User: The target is a DUF1257 domain-containing protein from Pseudomonas, possibly one domain of a longer chain. The binder is an 88-residue minibinder.

Target sequence: MSHIVKGQVTVAYSDAVVFKTALAELGIVLTNERLYRVMVGYTTERYDLVLQHPERPQFRLGFNLEDGRYMPYQEHYGDVGEWTRRVSAELADMYLAQHYAAALRAENYQVEIRRENGHLEVIAEEAVW

Starting binder: MSELQRFIAESQERLEALEAAFAAEGAEDGGVLAEITVTIIDGQPIRITIEDENGEEIYGEFETDDIEQAKDMLEVAMDLVREYVAAQ

Structure prediction before any mutation:
Amino acid sequence: MSHIVKGQVTVAYSDAVVFKTALAELGIVLTNERLYRVMVGYTTERYDLVLQHPERPQFRLGFNLEDGRYMPYQEHYGDVGEWTRRVSAELADMYLAQHYAAALRAENYQVEIRRENGHLEVIAEEAVW
Amino acid sequence: MSELQRFIAESQERLEALEAAFAAEGAEDGGVLAEITVTIIDGQPIRITIEDENGEEIYGEFETDDIEQAKDMLEVAMDLVREYVAAQ
Repeated sequence: MSHIVKGQVTVAYSDAVVFKTALAELGIVLTNERLYRVMVGYTTERYDLVLQHPERPQFRLGFNLEDGRYMPYQEHYGDVGEWTRRVSAELADMYLAQHYAAALRAENYQVEIRRENGHLEVIAEEAVW
Repeated sequence: MSELQRFIAESQERLEALEAAFAAEGAEDGGVLAEITVTIIDGQPIRITIEDENGEEIYGEFETDDIEQAKDMLEVAMDLVREYVAAQ
């Protein structure tokens, strides 16, 4: 295997409350846990938060709180890497939706986040009238 | 799918294709010559950086708040990496 060029997309999050809410919507949230590296196994390092696939315990996406932001650490290879890339995009979308939902709830709307055709919709209803 | 989610997914796919193109060229070396990173942090512009084999940032950084501009910047960054590697 030879990779003379590498590329990655890194998404980090600053609002811890919104972030943890978004994680909980996408999988199992673990604390102080290891990642799995293809061809190596579980890491020696432990990460502050780990998003684990609901059915595949080796499929993990890690985060450390660094300078007020949750920075990602992820496996890039194999089926694990395919999942981490996909869930990273879903997490960014969920984080924005949860952030918007929180703002609406502060305005006394009843807010539901619904997945429709691969999209997240934030649906708000006034509590009265 | 949100505009942001689409940008993330499409950028990941484009970068994977770029990696594969260089792996398929049969280049013989033991390491990475260049790395492109797209960084997204809420409250900050989207950043695109290119690093050489020593981890030194080259070509300056690209920043924007506009997702459509970020797509164009990524294309430019990928072209710069192709040129950089070809010159090595």

What does the site on the target look like?

Expert: It combines a strand edge with a helix face. The target's strand from I4 to A12 lies beside the binder's first strand, A34 to I41, and the two pair backbone to backbone. The binder's helix 1 crosses the target's V5, V9 and V11 and reaches a target helix that carries R85, A89, D93 and L96. Target loops around S2, S14 and G118 complete the site. The structures and the outcomes alike are model predictions, and nothing here has been measured in an experiment.

User: Then the starting design is the first incumbent. Take the mutant Q5->F + E16->K. Both residues are on helix 1, Q5 near its beginning and E16 further along. How does it do?

Expert: It is predicted to impair binding, so the incumbent stays. In the incumbent, Q5 packs against the target's A89 and D93, while E16 only grazes the target's R85. The model settles on no reliable placement for the mutant, so there are no new contacts to read. K16 would bring a positive charge toward the positive R85, and F5 would set a greasy ring beside the acidic D93. Either could plausibly hurt, and the pair doesn't say which does.

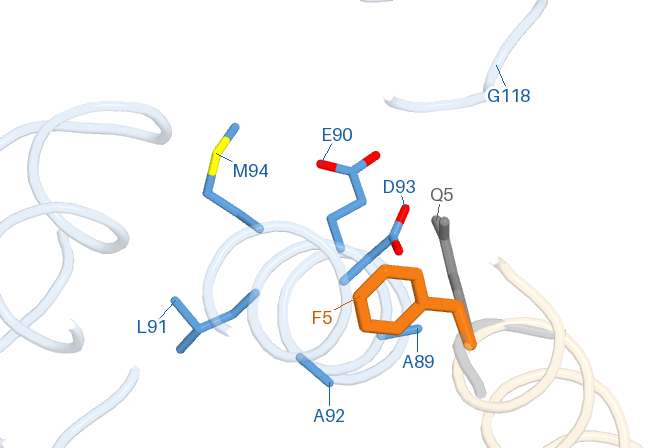
Q5->F laid onto the earlier design's pose, with the old side chain in gray, the new one in orange and target residues including A89 and D93 in blue. The close-ups each come from a single predicted structure, whose polar contacts are dashed; some don't hold up in repeat predictions, and the text doesn't count them.

User: Next is F22->Y, toward the end of helix 1. It keeps the ring and adds a hydroxyl.

Expert: This swap is computed to be unfavorable, and F22 stays. F22 packs on the target's I4 and V5, both purely hydrophobic. The mutant's complex is not predicted with confidence, so the fate of those contacts is unknown. One inference is that a polar hydroxyl is a handicap beside two aliphatic side chains, at least in this version of the design.

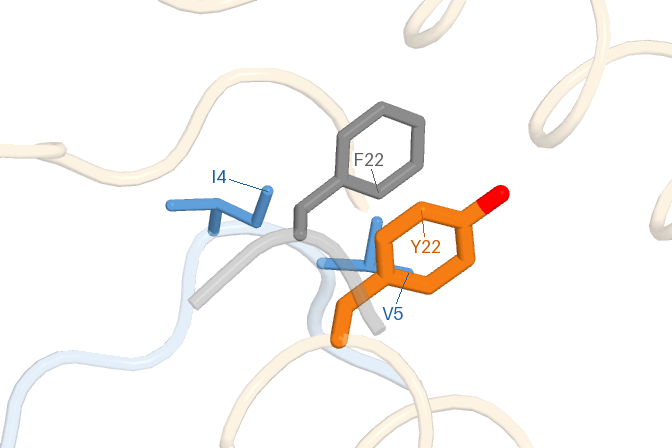
Close-up of F22->Y beside the target's I4 and V5.

User: What about L33->P, in the loop just before the binder's first strand?

Expert: It is predicted to weaken binding by a wide margin, and the incumbent is unchanged. L33 shares a backbone-to-backbone hydrogen bond with the target's I4 and also packs on it. With proline, no dependable complex is predicted. Proline's ring restricts the backbone and its hydrogen bonding, which probably suits this position badly, right where strand pairing begins.

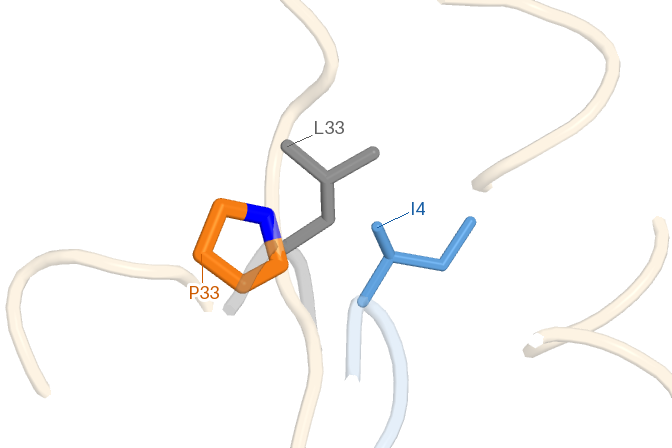
L33->P laid onto the earlier design's pose, next to the target's I4.

User: Back to position 5, this time with the side chain removed: Q5->G.

Expert: This mutant is predicted to improve binding and becomes the new incumbent. Q5's packing on the target's A89 and D93 goes, and G5 instead makes a hydrogen bond to D93 through its own backbone. A plausible reading is that a side chain is not needed here, and that leaving it out lets the backbone come close to D93.

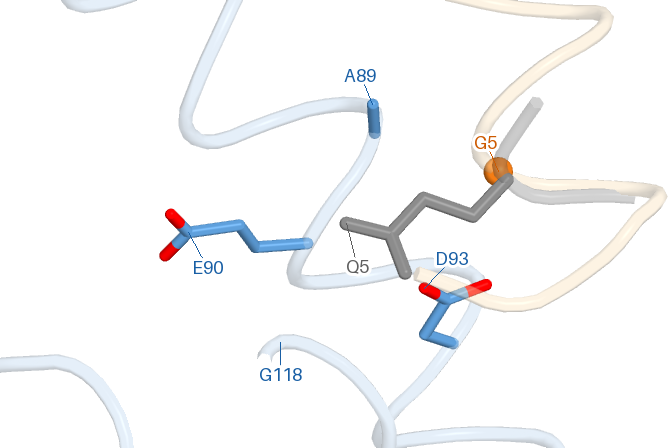
Close-up of Q5->G near the target's A89, E90, D93 and G118.

User: With G5 in place, try M1->H + I40->L. M1 is the first residue, and I40 is in the first strand.

Expert: The pair is computed to be strongly unfavorable, so neither swap is kept. M1 pairs through its backbone with the target's G118. I40 pairs the same way with T10 and A12, and its side chain packs on V11. None of this can be checked in the mutant, which has no trustworthy predicted pose. Leucine is as greasy as isoleucine but branches differently, so fit against V11 may matter, though H1 could equally be to blame.

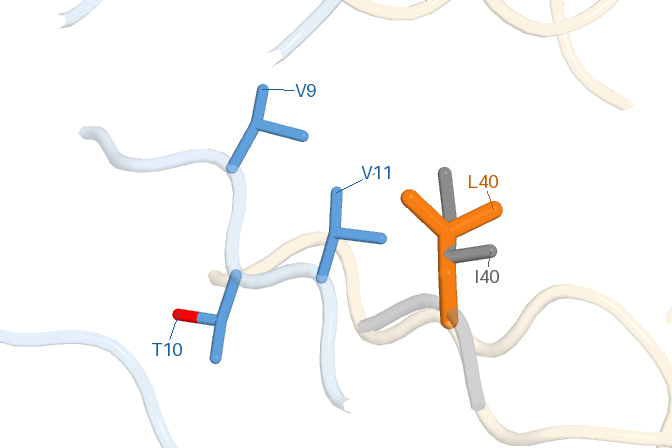
I40->L laid onto the earlier design's pose, with the target's V9, T10 and V11.

User: And M1->L alone?

Expert: Predicted binding is essentially unchanged, so M1 remains. L1 keeps the backbone bond to the target's G118 and adds packing on A89 and E90. Elsewhere, the binder's L4 loses its packing on L96, and I8 loses its packing on V9. The gains and losses may simply offset each other, as one hydrophobic side chain replaces another.

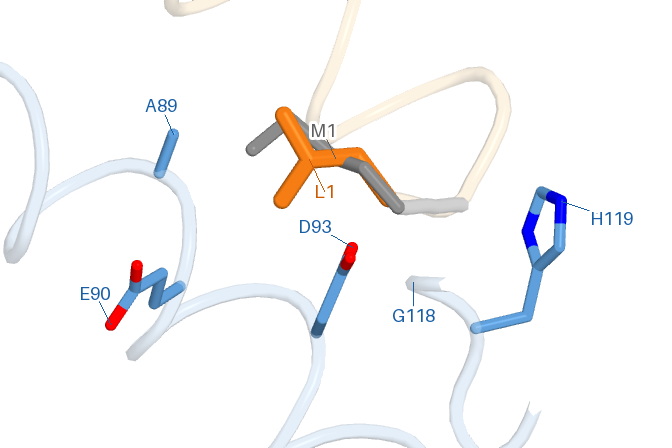
Close-up of M1->L around the target's A89, E90, D93, G118 and H119.

User: Now two swaps one helical turn apart near the end of helix 1: E19->A + F22->L.

Expert: The model sees no real difference in binding, and the incumbent stands. E19 packs on the target's K6, and its side chain hydrogen-bonds to the backbone of G7; A19 does neither and only brushes V5. L22 still packs on V5 but no longer on I4, and the binder's L18 loses its own packing on V5. So many lost contacts would suggest a penalty, and the contacts don't explain why none appears.

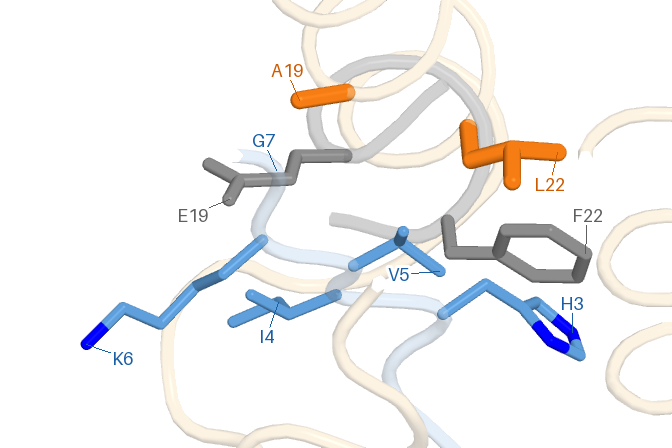
Close-up of E19->A and F22->L near the target's I4, V5, K6 and G7.

User: D42->R sits in the loop just after the first strand. What does reversing the charge do?

Expert: It is predicted to weaken binding severely, so D42 is retained. D42's side chain hydrogen-bonds to the target's S14, both side chain and backbone, and to Y95, which it also packs against. The model offers no confident arrangement for R42. Arginine is much longer and carries the opposite charge, so it probably cannot take over the role of a short acid here.

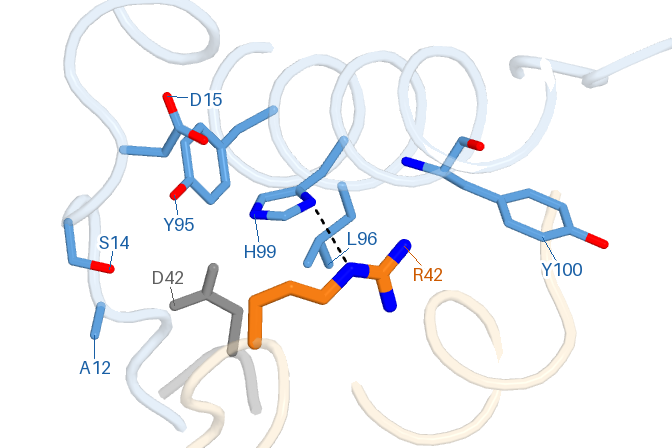
Close-up of D42->R near the target's S14, D15, Y95 and H99.

User: Then keep the charge and change only the length, at two places: E16->D + D42->E.

Expert: This mutant, too, is predicted to impair binding, though less drastically than D42->R, and the incumbent holds. On paper its contacts look good. D16 keeps the salt bridge with the target's R85, and E42 keeps its hydrogen bonds to S14 and Y95 while adding one to H99. The binder's Q12 also gains bonds to the backbones of G7 and V9. The contacts therefore don't account for the drop, and the two swaps can't be separated.

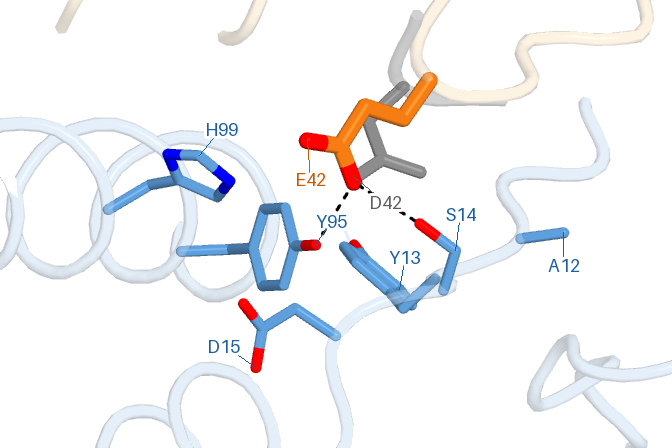
Close-up of D42->E with the target's S14, Y95 and H99.

User: A9->L + V38->I enlarges two hydrophobic residues, one on helix 1 and one in the first strand.

Expert: Together they are computed to be favorable, and both enter the incumbent. A9 merely grazes the target's A89; L9 grazes R85, R86 and A89. I38 keeps V38's backbone pairing with Q8 and T10 and its packing on V9. The listed contacts hardly move, so the gain is only loosely explained. Extra hydrophobic bulk may help, but which of the two supplies it is unknown.

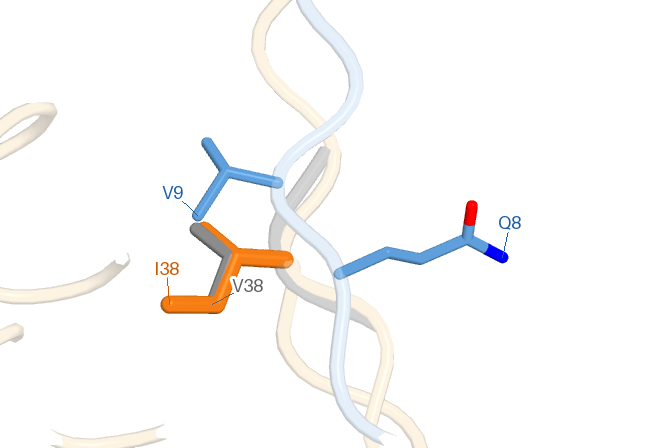
Close-up of V38->I against the target's Q8 and V9.

User: On that new background, consider I8->L + E35->K, on helix 1 and in the first strand.

Expert: The pair is predicted to weaken binding greatly, and it is dropped. I8 packs on the target's V9, V11 and A89. E35 packs on K6 and hydrogen-bonds to Q8. The mutant has no well-defined predicted pose. The likelier culprit is K35, which would place a positive charge near the target's K6, but I8->L is not cleared, because the two were tried together.

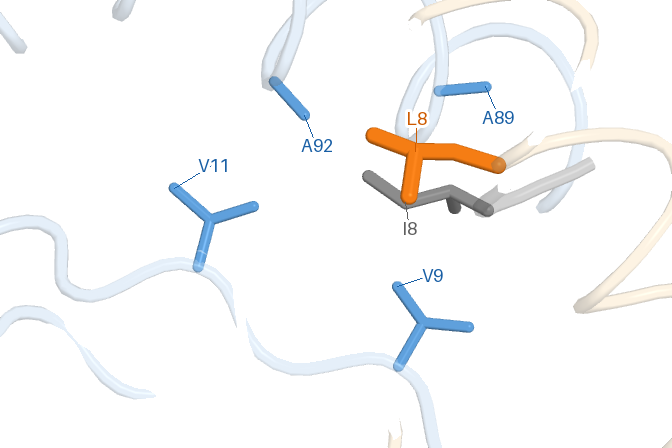
Close-up of I8->L with the target's V9, V11, A89 and A92.

User: Now both helix 1 acids go: E16->S + E19->Y.

Expert: Predicted binding stays about level, so the incumbent is kept. S16 gives up the salt bridge with the target's R85 and barely reaches it. Y19 loses E19's packing on K6 and its bond to the backbone of G7, and grazes V5 and Y77 instead. The binder's Q12 picks up a hydrogen bond to Q74, which may repay part of the loss. Beyond that, the contacts don't show why the mutant holds level.

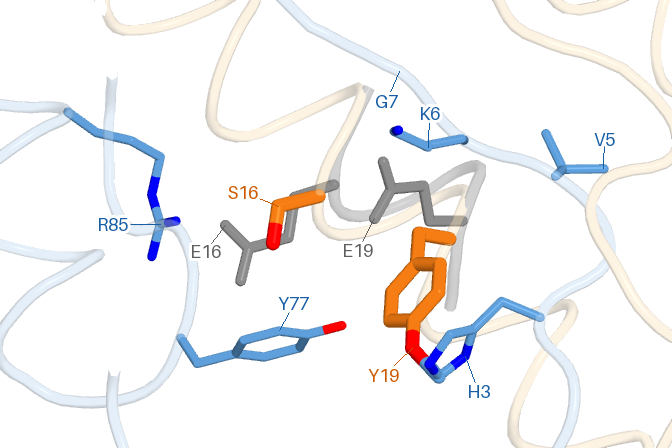
Close-up of E16->S and E19->Y near the target's V5, K6, G7, Y77 and R85.

User: F22->Y again, now that the incumbent carries G5, L9 and I38?

Expert: This time the swap is predicted to be neutral, and F22 stays. Y22 still packs on the target's V5 but loses I4. The aromatic ring is preserved, which may be what counts most, and the hydroxyl looks tolerable in this context. Why the earlier background was less forgiving is not visible in the contacts.

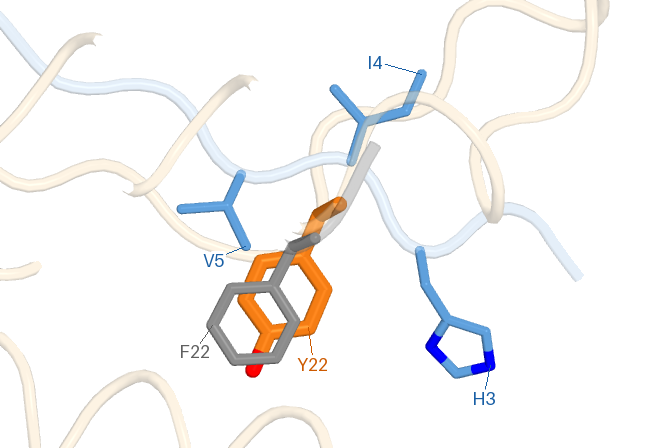
Close-up of F22->Y with the target's H3, I4 and V5.

User: Next, M1->F + E16->P: a larger first residue, and a proline within helix 1.

Expert: The mutant is predicted to impair binding, so nothing is carried forward. F1 does well by contacts, packing on the target's R86, A89 and E90 and keeping the backbone bond to G118. P16 has no lasting contact with the target, so the salt bridge with R85 is gone, and the binder's F22 no longer packs on I4. Proline tends to disrupt helices, which makes P16 the natural suspect, though the pair doesn't prove it.

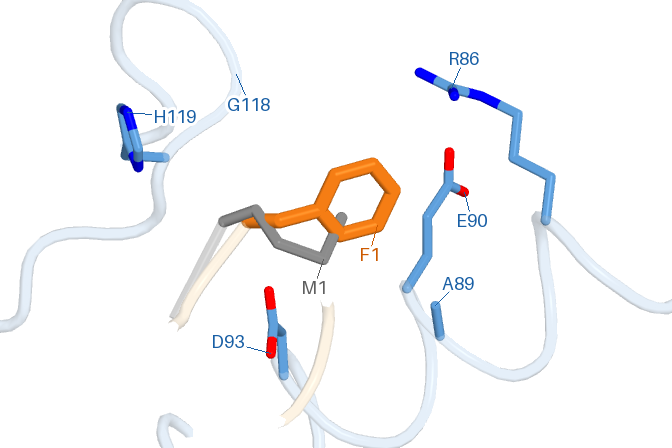
Close-up of M1->F with the target's R86, A89, E90 and G118.

User: V32->G + I36->N changes the loop before the first strand and the strand itself.

Expert: A large loss of binding is predicted, and the incumbent is untouched. V32 packs on the target's K6, while I36 pairs backbone to backbone with K6 and Q8. No convincing complex is predicted for the mutant. Both swaps remove hydrophobic bulk, and that may unsettle this stretch of the binder, but their shares can't be divided.

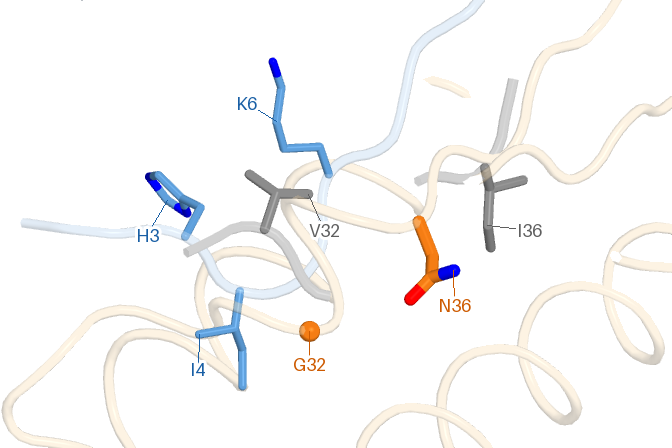
V32->G and I36->N laid onto the earlier design's pose, near the target's H3, I4 and K6.

User: T37->N + Q44->E pairs a strand residue with one in the loop that follows.

Expert: It is predicted to strengthen binding, and both swaps join the incumbent. T37 packs on the target's Q8 and hydrogen-bonds to it, whereas N37 scarcely makes contact. Q44 only skims R69, but E44 forms a salt bridge with it. The new pairing of opposite charges is the likeliest source of the gain, as N37 appears to give up contacts, but neither swap is tested alone.

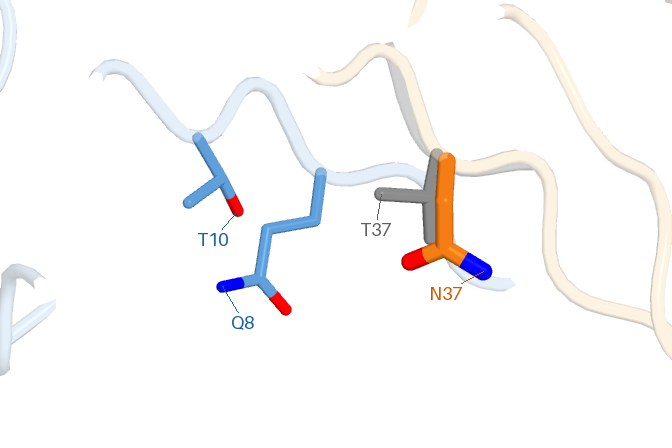
Close-up of T37->N near the target's Q8 and T10.

User: Does F22->Y look different on this incumbent?

Expert: No, it is again computed to be neither favorable nor unfavorable, so F22 remains. Both F22 and Y22 pack on the target's V5. With the ring and its contact preserved, the extra hydroxyl seems to make little difference here.

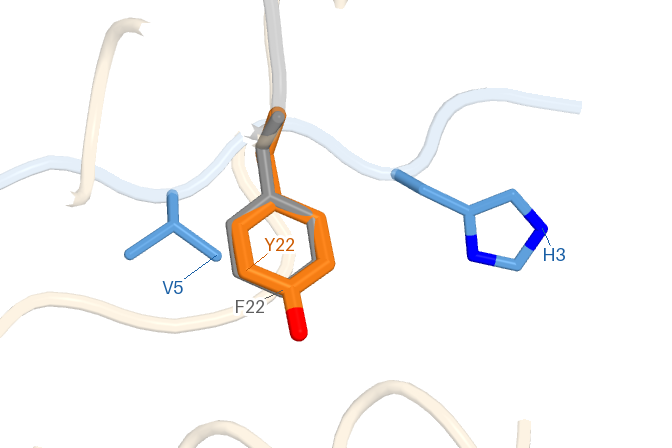
Close-up of F22->Y beside the target's H3 and V5.

User: And G26->A + L33->P, two loop positions ahead of the first strand?

Expert: This mutant is predicted to weaken binding, and the incumbent stays. P33 loses the backbone hydrogen bond to the target's I4 and only skims it. The binder's V32 also lets go of K6. A26 adds just a light touch on S2 and H3, and the binder's Q88 gains packing on H3. As with L33->P alone, proline's limited backbone bonding is a reasonable explanation, although G26->A may contribute.

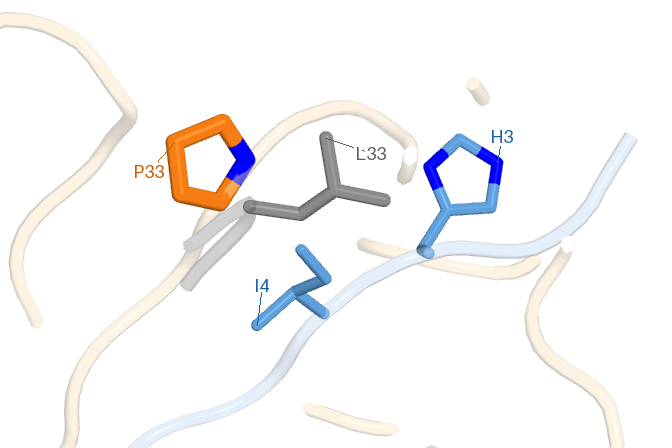
Close-up of L33->P near the target's H3 and I4.

User: What about L4->M, close to the start of helix 1?

Expert: It is predicted to impair binding, so L4 is kept. L4 packs on the target's L96, and M4 hardly reaches it. Methionine is also hydrophobic but more flexible, so it may hold this contact less firmly.

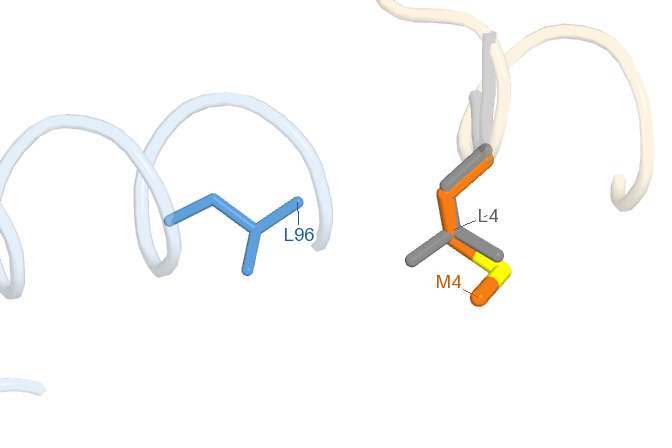
Close-up of L4->M beside the target's L96.

User: Where does that leave the best design?

Expert: The last incumbent is the overall best. It carries Q5->G, A9->L, V38->I, T37->N and Q44->E, and it is predicted to bind far better than the starting design, with a confidently modelled interface.

Final binder: MSELGRFILESQERLEALEAAFAAEGAEDGGVLAEINITIIDGEPIRITIEDENGEEIYGEFETDDIEQAKDMLEVAMDLVREYVAAQ

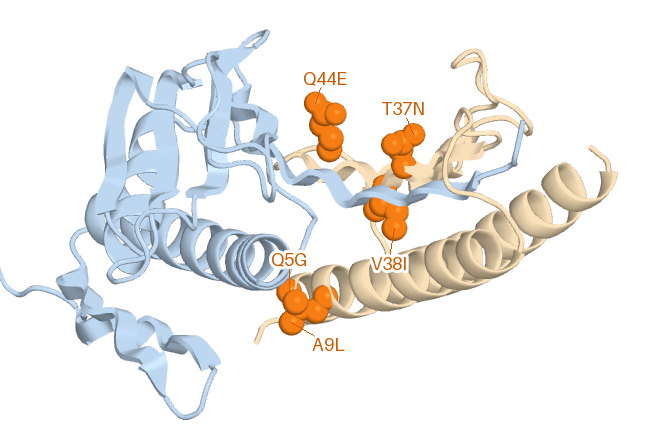
The whole final complex, with the target in pale blue, the binder in pale orange and the side chains that differ from the start as orange spheres.

User: So what does this target want from a binder?

Expert: The predictions favor a strand that pairs with the target's I4 to A12 edge, flanked by a mostly hydrophobic helix. In the strand, A34, I36, I38 and I40 supply the backbone pairing, and I38 and I40 also cover the target's V9 and V11. Keep proline out of position 33, where both mutants containing it are predicted to lose.

On the helix, L4 suits the target's L96 better than methionine does, and I8 covers V11 and A89. Position 22 wants a hydrophobic or aromatic side chain against V5: phenylalanine is the safe choice, and tyrosine is neutral in the later backgrounds. Position 5 favors glycine beside A89 and D93. Position 1 accepts leucine as readily as methionine, provided the backbone bond to G118 survives.

Charge matters around the edges. Aspartate at 42 serves S14 and Y95, and arginine there is predicted to be very costly. Glutamate at 44 probably helps by meeting R69, though it arrived together with N37. Acids at 16 and 19 match R85 and K6 but look replaceable, since mutants without them can hold level. Lysine at 16 or 35, near those positive residues, is best avoided, as is proline at 16, though each of these was tried only alongside another swap.